# Antibody substitutions against a plasmid stabilisation system protein

The target is a plasmid stabilisation system protein from Flavobacteriales: MEVRWTEEAAKKLEDNLDFWIEKNKSNEYSLKIIQQVELVEKAISENPYFLANYIKSLNLYKRNFFNGKFSLLYEVIEEQGLIYIKLFRSNREKPID

The starting Fv, with heavy (HC) and light (LC) chains each numbered sequentially: VH: QVQLQESGPGLVKPSETLSLTCTVSGFSVKYYNWHWVRQAPGKGLEWLGVINSYRRTTYNTPFTSRLTISVDTSKNQFSLKLSSVTAADTAVYYCARELNWYFDHWGQGTLVTVSS VL: EIVLTQSPDFQSVTPKEKVTITCRASQSVGIKLHWYQQKPDQSPKLLIKHINMLESGIPSRFSGSGSGTDFTLTINSLEAEDAATYYCQQYINNRYTFGQGTKLEIK

In silico complex, binder last:
């Protein structure tokens, strides 16, 4: 299945990468984050339901990655062969229910 | 497989409008950001503009008054119109798909010559 | 407006040599620095994304590095098929910019 990001989700990822670059004065951690994002994108594209939790209140699947530090929230549009990533977040934010 | 194919006239007269179409196959044009990039003979790549999945366009500054990018979802195509062309607009024109800030798929390119 | 300046503009190279191409940005681009290869009469092809992440199907002799404003594409043990023009590209604030290109020719 193809994976696509909303502009809002892509912006959240960009902001997180920029935050760590500024905080650490180095791109090393942000490179690790984007590497892990690509790994989890590939995993989701191969089986979007594996290791994912359905969040009924949002009608989205949640997949944790990078040792539980981050999550992707996505919609699966089977008739289009599409996985639509709607949110990227750090798991240090308020819980999603 | 995602494939992109440019089409349009190879010769355009000065002061007229250059018009190109990119036909997308293997994927819906609705769901990505679509770009036009050109390359004058013997020169480097020049980004022209983008249309995003919300139909919002952003154009490179020199082209803001002359460039229009549009999408036709029924034909799975997006298009370029560049008005008031001169010989300086002679170039190979590429369409491209963006994925997370880089271009992962490119068309084969089409040469457009602006000449009397 | 961000300018990407590549060095060198042109290099004549021998097969099996290590080749290094630099890209300097006029301001920091974070990790949004990518590399493309363009062979004669062909469209560009993505080589490396996000500074150092090799695109699928690209030989491991290609690598990328850098941070801030200074970035490098390296070809370890050049092959004849690597004769091409190489471009860096950035994204900041809805703007996409290419470097001017670096042409590699085989001696």
């Amino acid at each position: 299945m193809e994976v696509r990001w909303t502009e809002e989700a892509a912006k959240k990822l960009e902001d997180n990468l920029d935050f760590w670059i500024e905080k650490n004065k180095s791109n090393e951690y942000s490179l690790k984050i984007i590497q892990q994002v690509e790994l989890v994108e590939k995993a989701i594209s191969e089986n979007p339901y594996f290791l994912a939790n359905y969040i009924k209140s949002l009608n989205l699947y949640k997949r944790n990655f990078f040792n539980g530090k981050f999550s992707l929230l996505y919609e699966v549009i089977e008739e289009q062969g599409l996985i639509y990533i709607k949110l990227f977040r750090s798991n240090r934010e308020k819980p999603i229910d | 497989q995602v494939q992109l194919q440019e089409s349009g006239p190879g010769l355009v007269k000065p002061s007229e409008t250059l018009s190109l179409t990119c036909t997308v196959s293997g994927f819906s044009v609705k769901y990505y950001n679509w770009h036009w990039v050109r390359q004058a003979p013997g020169k480097g790549l020049e980004w022209l503009g983008v249309i995003n999945s919300y139909r919002r366009t952003t154009y490179n500054t020199p082209f803001t008054s002359r460039l229009t990018i549009s999408v036709d979802t029924s034909k799975n195509q997006f298009s370029l119109k560049l008005s008031s062309v001169t010989a300086a607009d002679t170039a190979v024109y590429y369409c491209a798909r963006e994925l997370n800030w880089y271009f992962d798929h490119w068309g084969q390119g089409t040469l457009v010559t602006v000449s009397s | 407006e961000i300018v990407l300046t590549q060095s060198p503009d042109f290099q004549s190279v021998t097969p099996k040599e290590k080749v290094t191409i630099t890209c300097r940005a006029s301001q920091s681009v974070g990790i949004k620095l990518h590399w493309y290869q363009q062979k004669p009469d062909q469209s560009p092809k993505l080589l490396i994304k996000h500074i150092n992440m090799l695109e699928s199907g690209i030989p491991s002799r290609f690598s990328g590095s850098g941070s801030g404003t200074d970035f490098t594409l390296t070809i370890n043990s050049l092959e004849a098929e690597d004769a091409a023009t190489y471009y860096c590209q950035q994204y900041i604030n809805n703007r996409y910019t290419f470097g001017q290109g670096t042409k590699l020719e085989i001696k």

All structures and binding outcomes here are computed predictions, not measurements.

## Trial 1

What does HC Y32Q do to the starting design, the first parent?

It is predicted to diminish binding greatly. In CDR-H1, Tyr32 hydrogen-bonds to target Glu2 and rests against target Arg4. The glutamine variant cannot be placed reliably on the target, suggesting that this parent depends on those contacts.

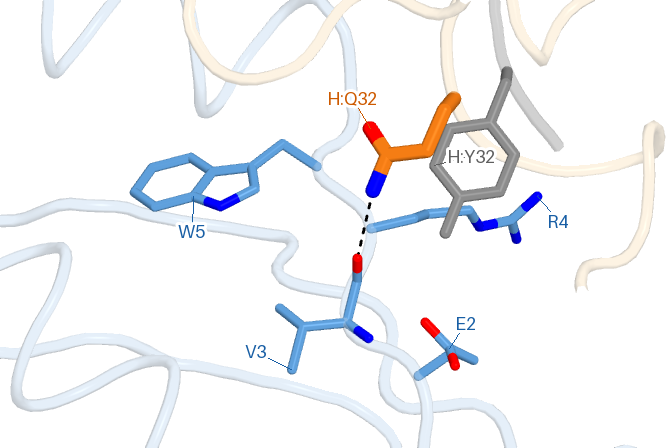
HC Y32Q near target Glu2 and Arg4, with the old side chain gray, the new one orange and target residues blue. In every panel, a dashed line is a polar contact in that particular model; only those that persist from model to model count as bonds in the text.

## Trial 2

How does the neighbouring substitution HC Y31G fare?

Predicted binding is sharply diminished. HC Tyr31 lies against target Arg4 and Leu82, and its backbone hydrogen-bonds to that arginine. Glycine has no side chain to supply the packing, which may be why no dependable complex emerges.

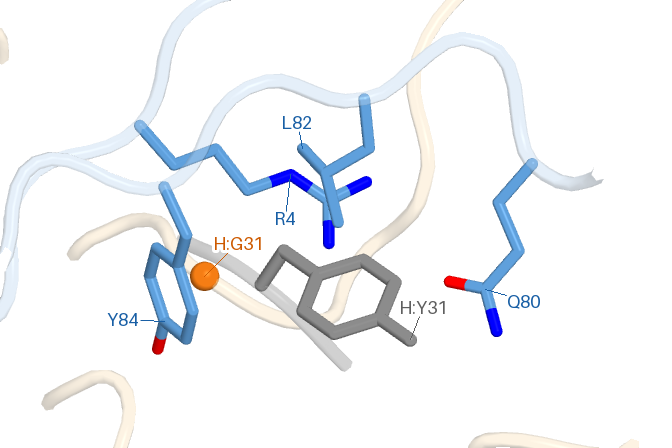
HC Y31G beside target Arg4, Gln80, Leu82 and Tyr84.

## Trial 3

What happens when HC Y32V is paired with LC I31L?

The pair is predicted to diminish binding greatly. Valine cannot make the hydrogen bond from HC Tyr32 to target Glu2, while leucine reshapes a CDR-L1 side chain that fits against target Leu17, Leu31 and Ile34. The variant's placement is uncertain, and either substitution could be responsible.

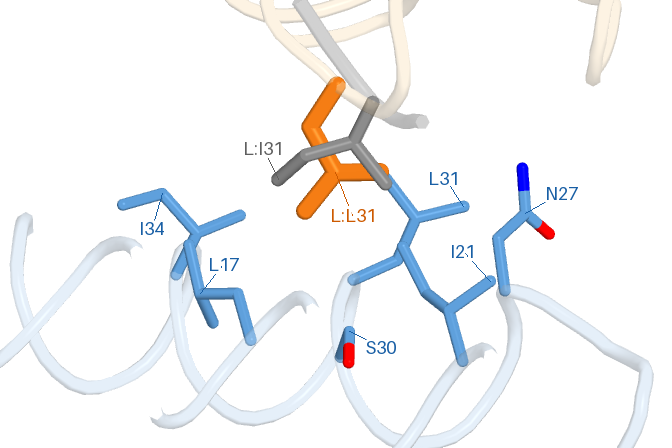
LC I31L among target Leu17, Ile21, Leu31 and Ile34.

## Trial 4

What is the effect of HC Y31F with LC K49Y?

Together they are predicted to diminish binding severely, leaving no trustworthy bound structure. Phenylalanine keeps the ring that meets target Arg4 and Leu82 but drops the hydroxyl. Tyrosine cannot reproduce the salt bridge from framework LC Lys49 to target Glu38, a plausible cause that is not tested alone.

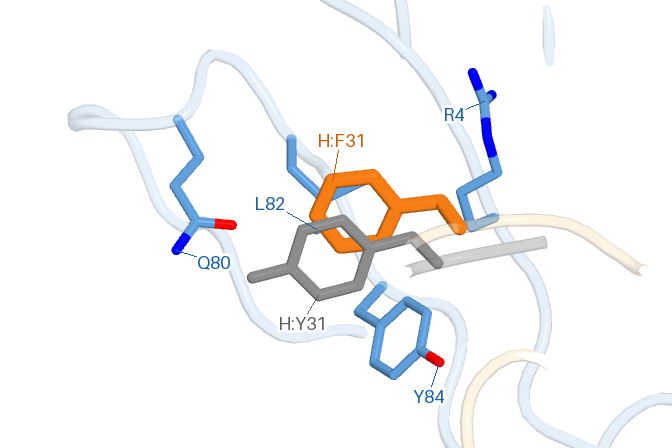
HC Y31F beside target Arg4, Leu82 and Tyr84.

## Trial 5

In CDR-H3, what comes of HC N100H with HC Y102S?

Predicted binding is about unchanged, so the parent stays. HC Asn100 only grazes target Trp5 and Glu41, whereas histidine hydrogen-bonds to both and packs against the tryptophan. Serine gives up the faint contact of HC Tyr102 with target Glu38, and LC Gly66 loses its backbone hydrogen bond to target Asn27. Gains and losses may cancel.

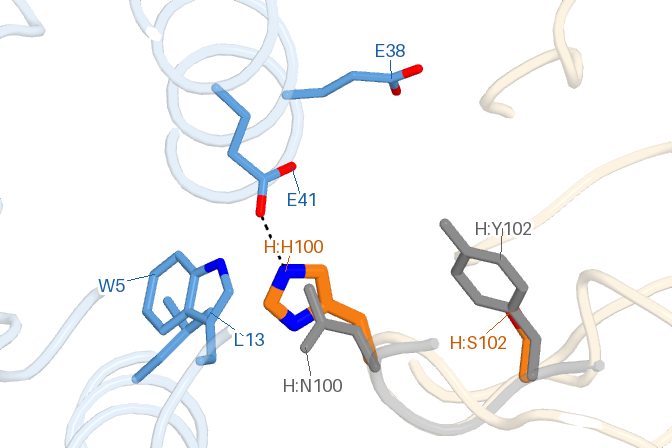
HC N100H and Y102S with target Trp5, Glu38 and Glu41.

## Trial 6

How does HC N52H plus LC N52Y compare with the parent?

This combination is predicted to diminish binding. In CDR-L2, the new tyrosine leans on target Leu31, which asparagine only brushes, and hydrogen-bonds to target Gln35. In CDR-H2, however, histidine loses the hydrogen bond and packing of Asn52 with target Glu7. That loss may outweigh the gain.

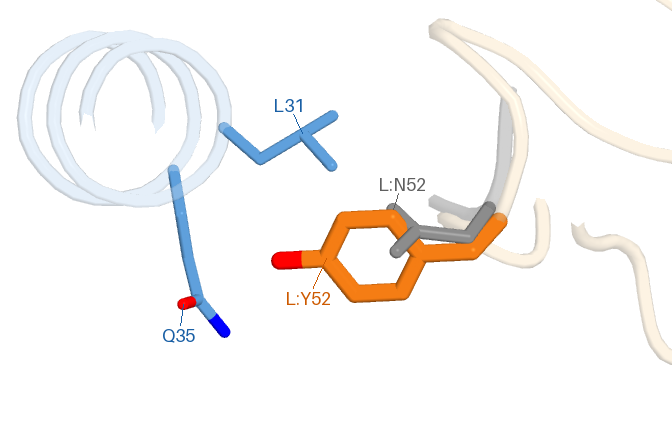
LC N52Y beside target Leu31 and Gln35.

## Trial 7

What follows from HC N100D together with HC W101F?

Predicted binding is greatly diminished, and the variant finds no convincing fit. HC Trp101 spans target Leu13, Glu14 and Leu17, a helical surface that phenylalanine would cover less fully. Aspartate also brings negative charge near target Glu41. Either could hurt.

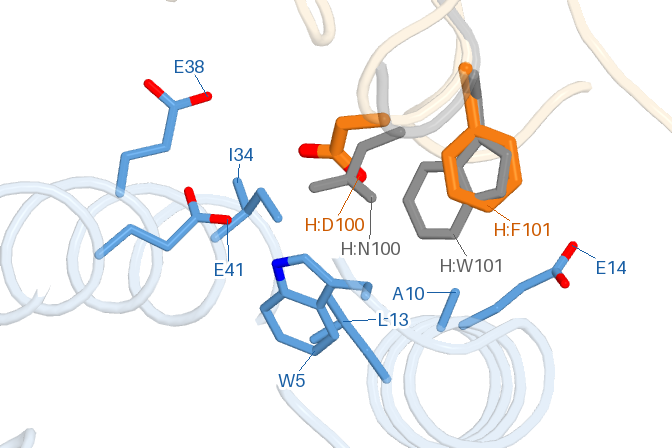
HC W101F and N100D, laid onto the parent's pose, near target Trp5, Leu13, Glu14 and Glu41.

## Trial 8

What if HC N100D comes with LC I31N instead?

These too are predicted to diminish binding greatly. Asparagine puts a polar amide where LC Ile31 meets hydrophobic target Leu17, Leu31 and Ile34, and aspartate may again repel target Glu41. Without a reliable structure, both explanations remain inferences.

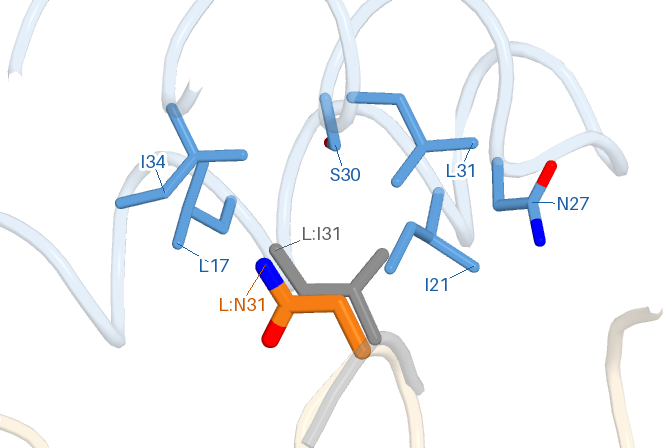
LC I31N, laid onto the parent's pose, among target Leu17, Leu31 and Ile34.

## Trial 9

What does LC I31T do on its own?

It is predicted to diminish binding. Threonine still touches target Leu31 and Ile34 but no longer reaches target Leu17. HC Trp101 also loses that leucine, meeting target Ala10 instead. The patch seems to prefer the larger, nonpolar isoleucine.

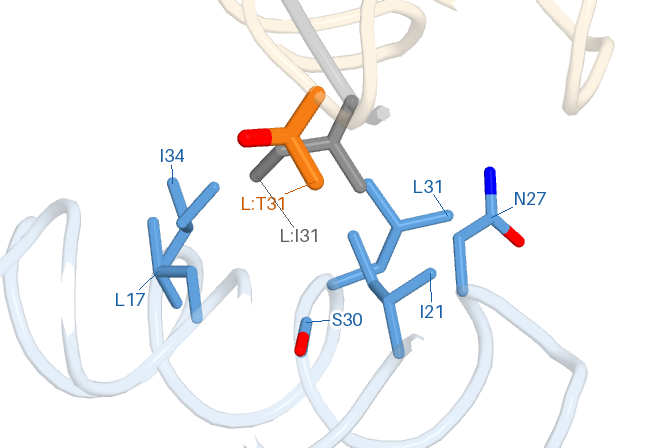
LC I31T facing target Leu17, Leu31 and Ile34.

## Trial 10

In CDR-L3, how does LC I92R fare?

This substitution is predicted to boost binding, and the variant becomes the parent. Neither side chain holds a consistent contact with the target, and HC Tyr31 loses its packing against target Arg4, so the contacts do not explain the gain.

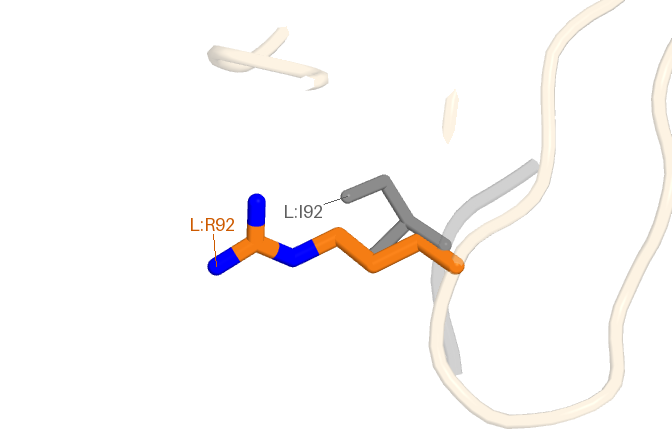
LC I92R, with no target residue close enough to draw.

## Trial 11

What happens with HC N100G and HC W101Y?

They are predicted to diminish binding sharply, and the bound arrangement becomes uncertain. Glycine removes a side chain that now rests on target Trp5 and may loosen the loop. Tyrosine offers target Leu13, Glu14 and Leu17 a smaller ring than tryptophan. The two effects cannot be separated.

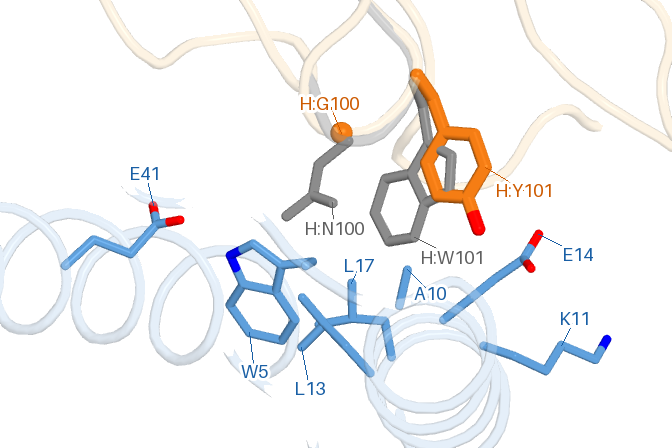
HC W101Y and N100G, laid onto the parent's pose, near target Trp5, Leu13, Glu14 and Leu17.

## Trial 12

In CDR-L1, what is the effect of LC K32Y?

Tyrosine is predicted to boost binding and is carried forward. LC Lys32 forms salt bridges with target Glu14 and Asp18. Tyrosine instead hydrogen-bonds to the backbone of target Glu14 and to Asp18, while packing against target Leu17 and Asp18. Hydrogen bonds also appear from LC Tyr91 to target Glu14 and from HC Tyr54 to target Glu8. A ring with a polar tip may suit this partly acidic, partly hydrophobic helix better than lysine does.

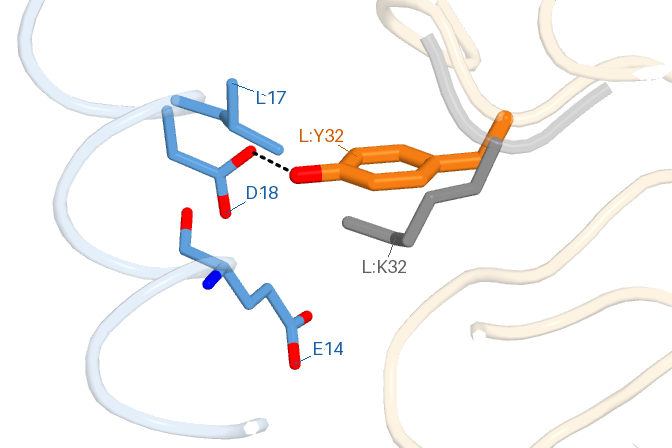
LC K32Y against target Glu14, Leu17 and Asp18.

## Trial 13

How does this parent respond to HC Y32L?

Its predicted binding is greatly diminished. HC Tyr32 here packs against target Arg4, and the leucine variant yields no credible complex. A branched aliphatic side chain may be a poor partner for this charged surface.

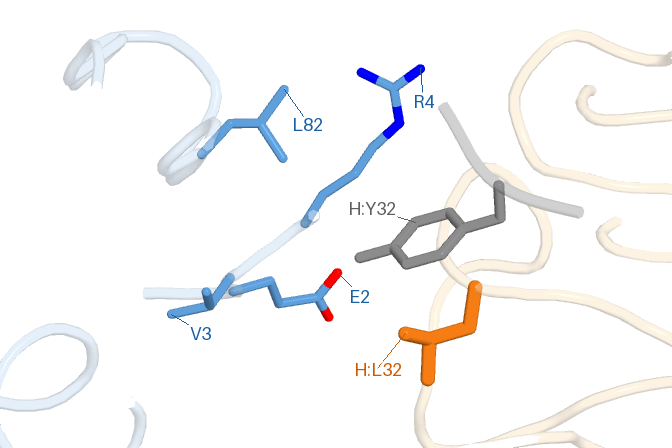
HC Y32L near target Glu2, Val3 and Arg4.

## Trial 14

What comes of combining HC Y54S with HC N100H?

The pair is predicted to boost binding, and both enter the parent. In CDR-H2, serine gives up tyrosine's packing against target Glu7 and Glu8 and its hydrogen bond to the latter. HC His100 keeps the contact with target Trp5 and adds packing and a hydrogen bond with target Glu41. Elsewhere, HC Tyr102 gains a hydrogen bond to target Glu38, while HC Asn33 loses one to target Glu7. Histidine engages the same residues as in trial 5, making it a plausible contributor, though no variant isolates it.

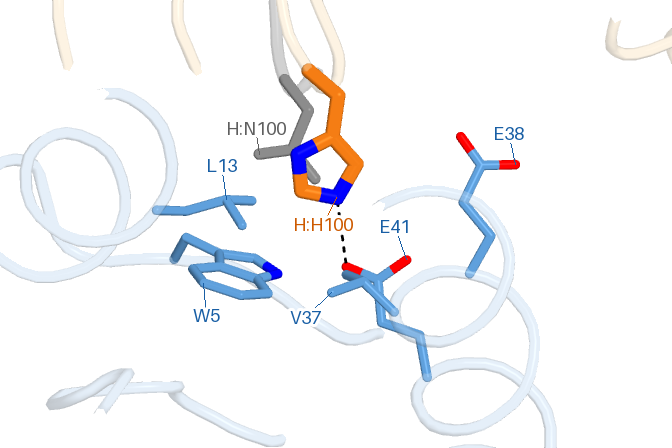
HC N100H with target Trp5, Glu38 and Glu41.

## Trial 15

What do HC K30E and HC Y31G do together?

They are predicted to boost binding, giving a new parent. Glycine surrenders tyrosine's contacts with target Arg4, Gln80, Leu82 and Tyr84 and merely skims the surface. HC Arg97 also loses its salt bridge to target Glu2. Glutamate, replacing a lysine with no lasting contact, just brushes target Arg4, so the contacts explain little. More favorable charge near that arginine, or the substitutions already kept, may account for the contrast with trial 2.

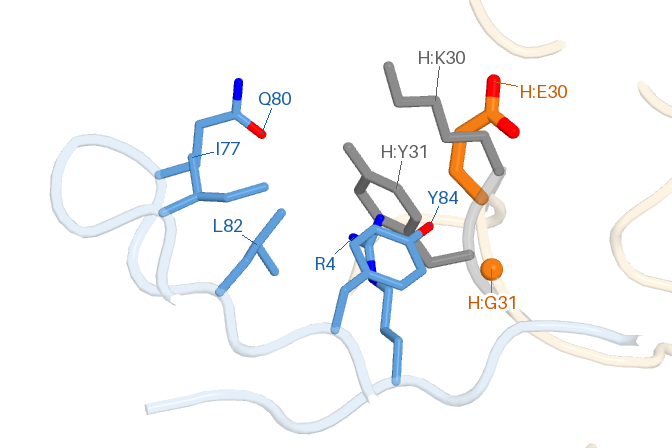
HC Y31G and K30E near target Arg4, Gln80, Leu82 and Tyr84.

## Trial 16

How does HC Y32N fare?

It is predicted to leave binding much the same and is not kept. Asparagine preserves the hydrogen bond to target Glu2 but loses the ring's packing against target Glu2 and Arg4, while HC Ser53 and Ser54 gain contacts with target Glu7. The ring therefore seems dispensable here. Glutamine is also polar yet fares badly in trial 1, so side-chain length or the different parent may matter.

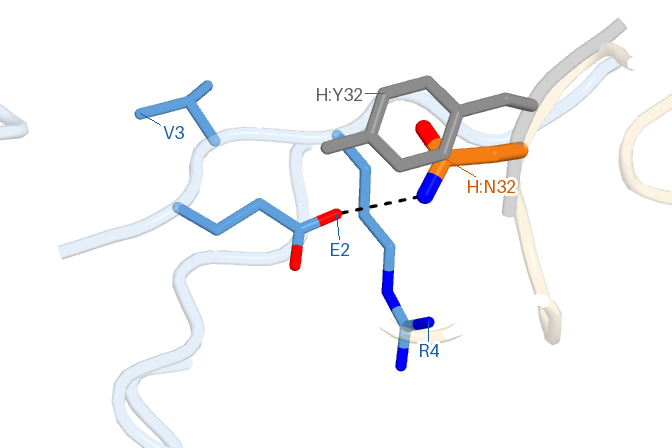
HC Y32N beside target Glu2, Val3 and Arg4.

## Trial 17

What does the reversal LC R92I do?

Predicted binding holds about level, and the parent keeps arginine. LC Arg92 now forms salt bridges with target Glu14 and Asp18. Isoleucine loses them, and LC Tyr32 loses its hydrogen bond to the backbone of target Glu14. These contacts apparently add little in this parent, despite the result of trial 10.

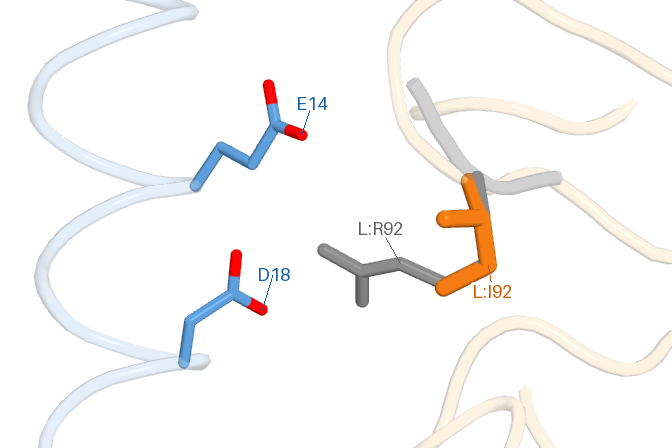
LC R92I near target Glu14 and Asp18.

## What the predictions favor

The best design, from trial 15, carries HC K30E, Y31G, Y54S and N100H with LC K32Y and I92R. Together these are predicted to boost binding greatly over the start, with a confidently modelled interface.

Its sequences: VH: QVQLQESGPGLVKPSETLSLTCTVSGFSVEGYNWHWVRQAPGKGLEWLGVINSSRRTTYNTPFTSRLTISVDTSKNQFSLKLSSVTAADTAVYYCARELHWYFDHWGQGTLVTVSS VL: EIVLTQSPDFQSVTPKEKVTITCRASQSVGIYLHWYQQKPDQSPKLLIKHINMLESGIPSRFSGSGSGTDFTLTINSLEAEDAATYYCQQYRNNRYTFGQGTKLEIK

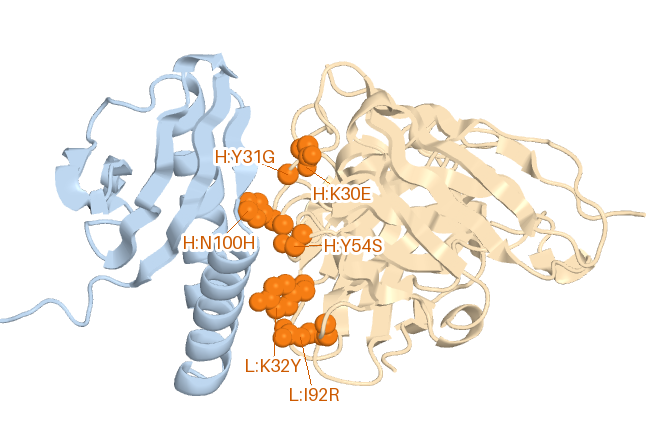
The whole final complex, with the target pale blue, the binder pale orange and side chains that differ from the start as orange spheres.

The predictions favor a hydrophobic centre against the target's helices: a broad aromatic, HC Trp101, over target Leu13 and Leu17, and a branched nonpolar LC Ile31 against target Leu17, Ile21, Leu31 and Ile34. LC His50, Ile51 and Met53 extend this packing.

Around it, they favor rings that also hydrogen-bond to acidic residues: LC Tyr32 and Tyr91 at target Asp18 and Glu14, and HC His100 and Tyr102 at target Glu41 and Glu38. Positive LC Lys49 pairs with target Glu38, the amide of HC Asn52 with target Glu7, and HC Tyr32 with target Glu2, a role asparagine can also fill in the best design.

The value of HC position 31 and LC position 92 depends on the surrounding sequence. The predictions argue against aliphatic residues at HC 32 and small polar ones at LC 31. On evidence from paired substitutions only, they also disfavor shrinking HC Trp101, placing aspartate or glycine at HC 100, and replacing HC Asn52 or LC Lys49.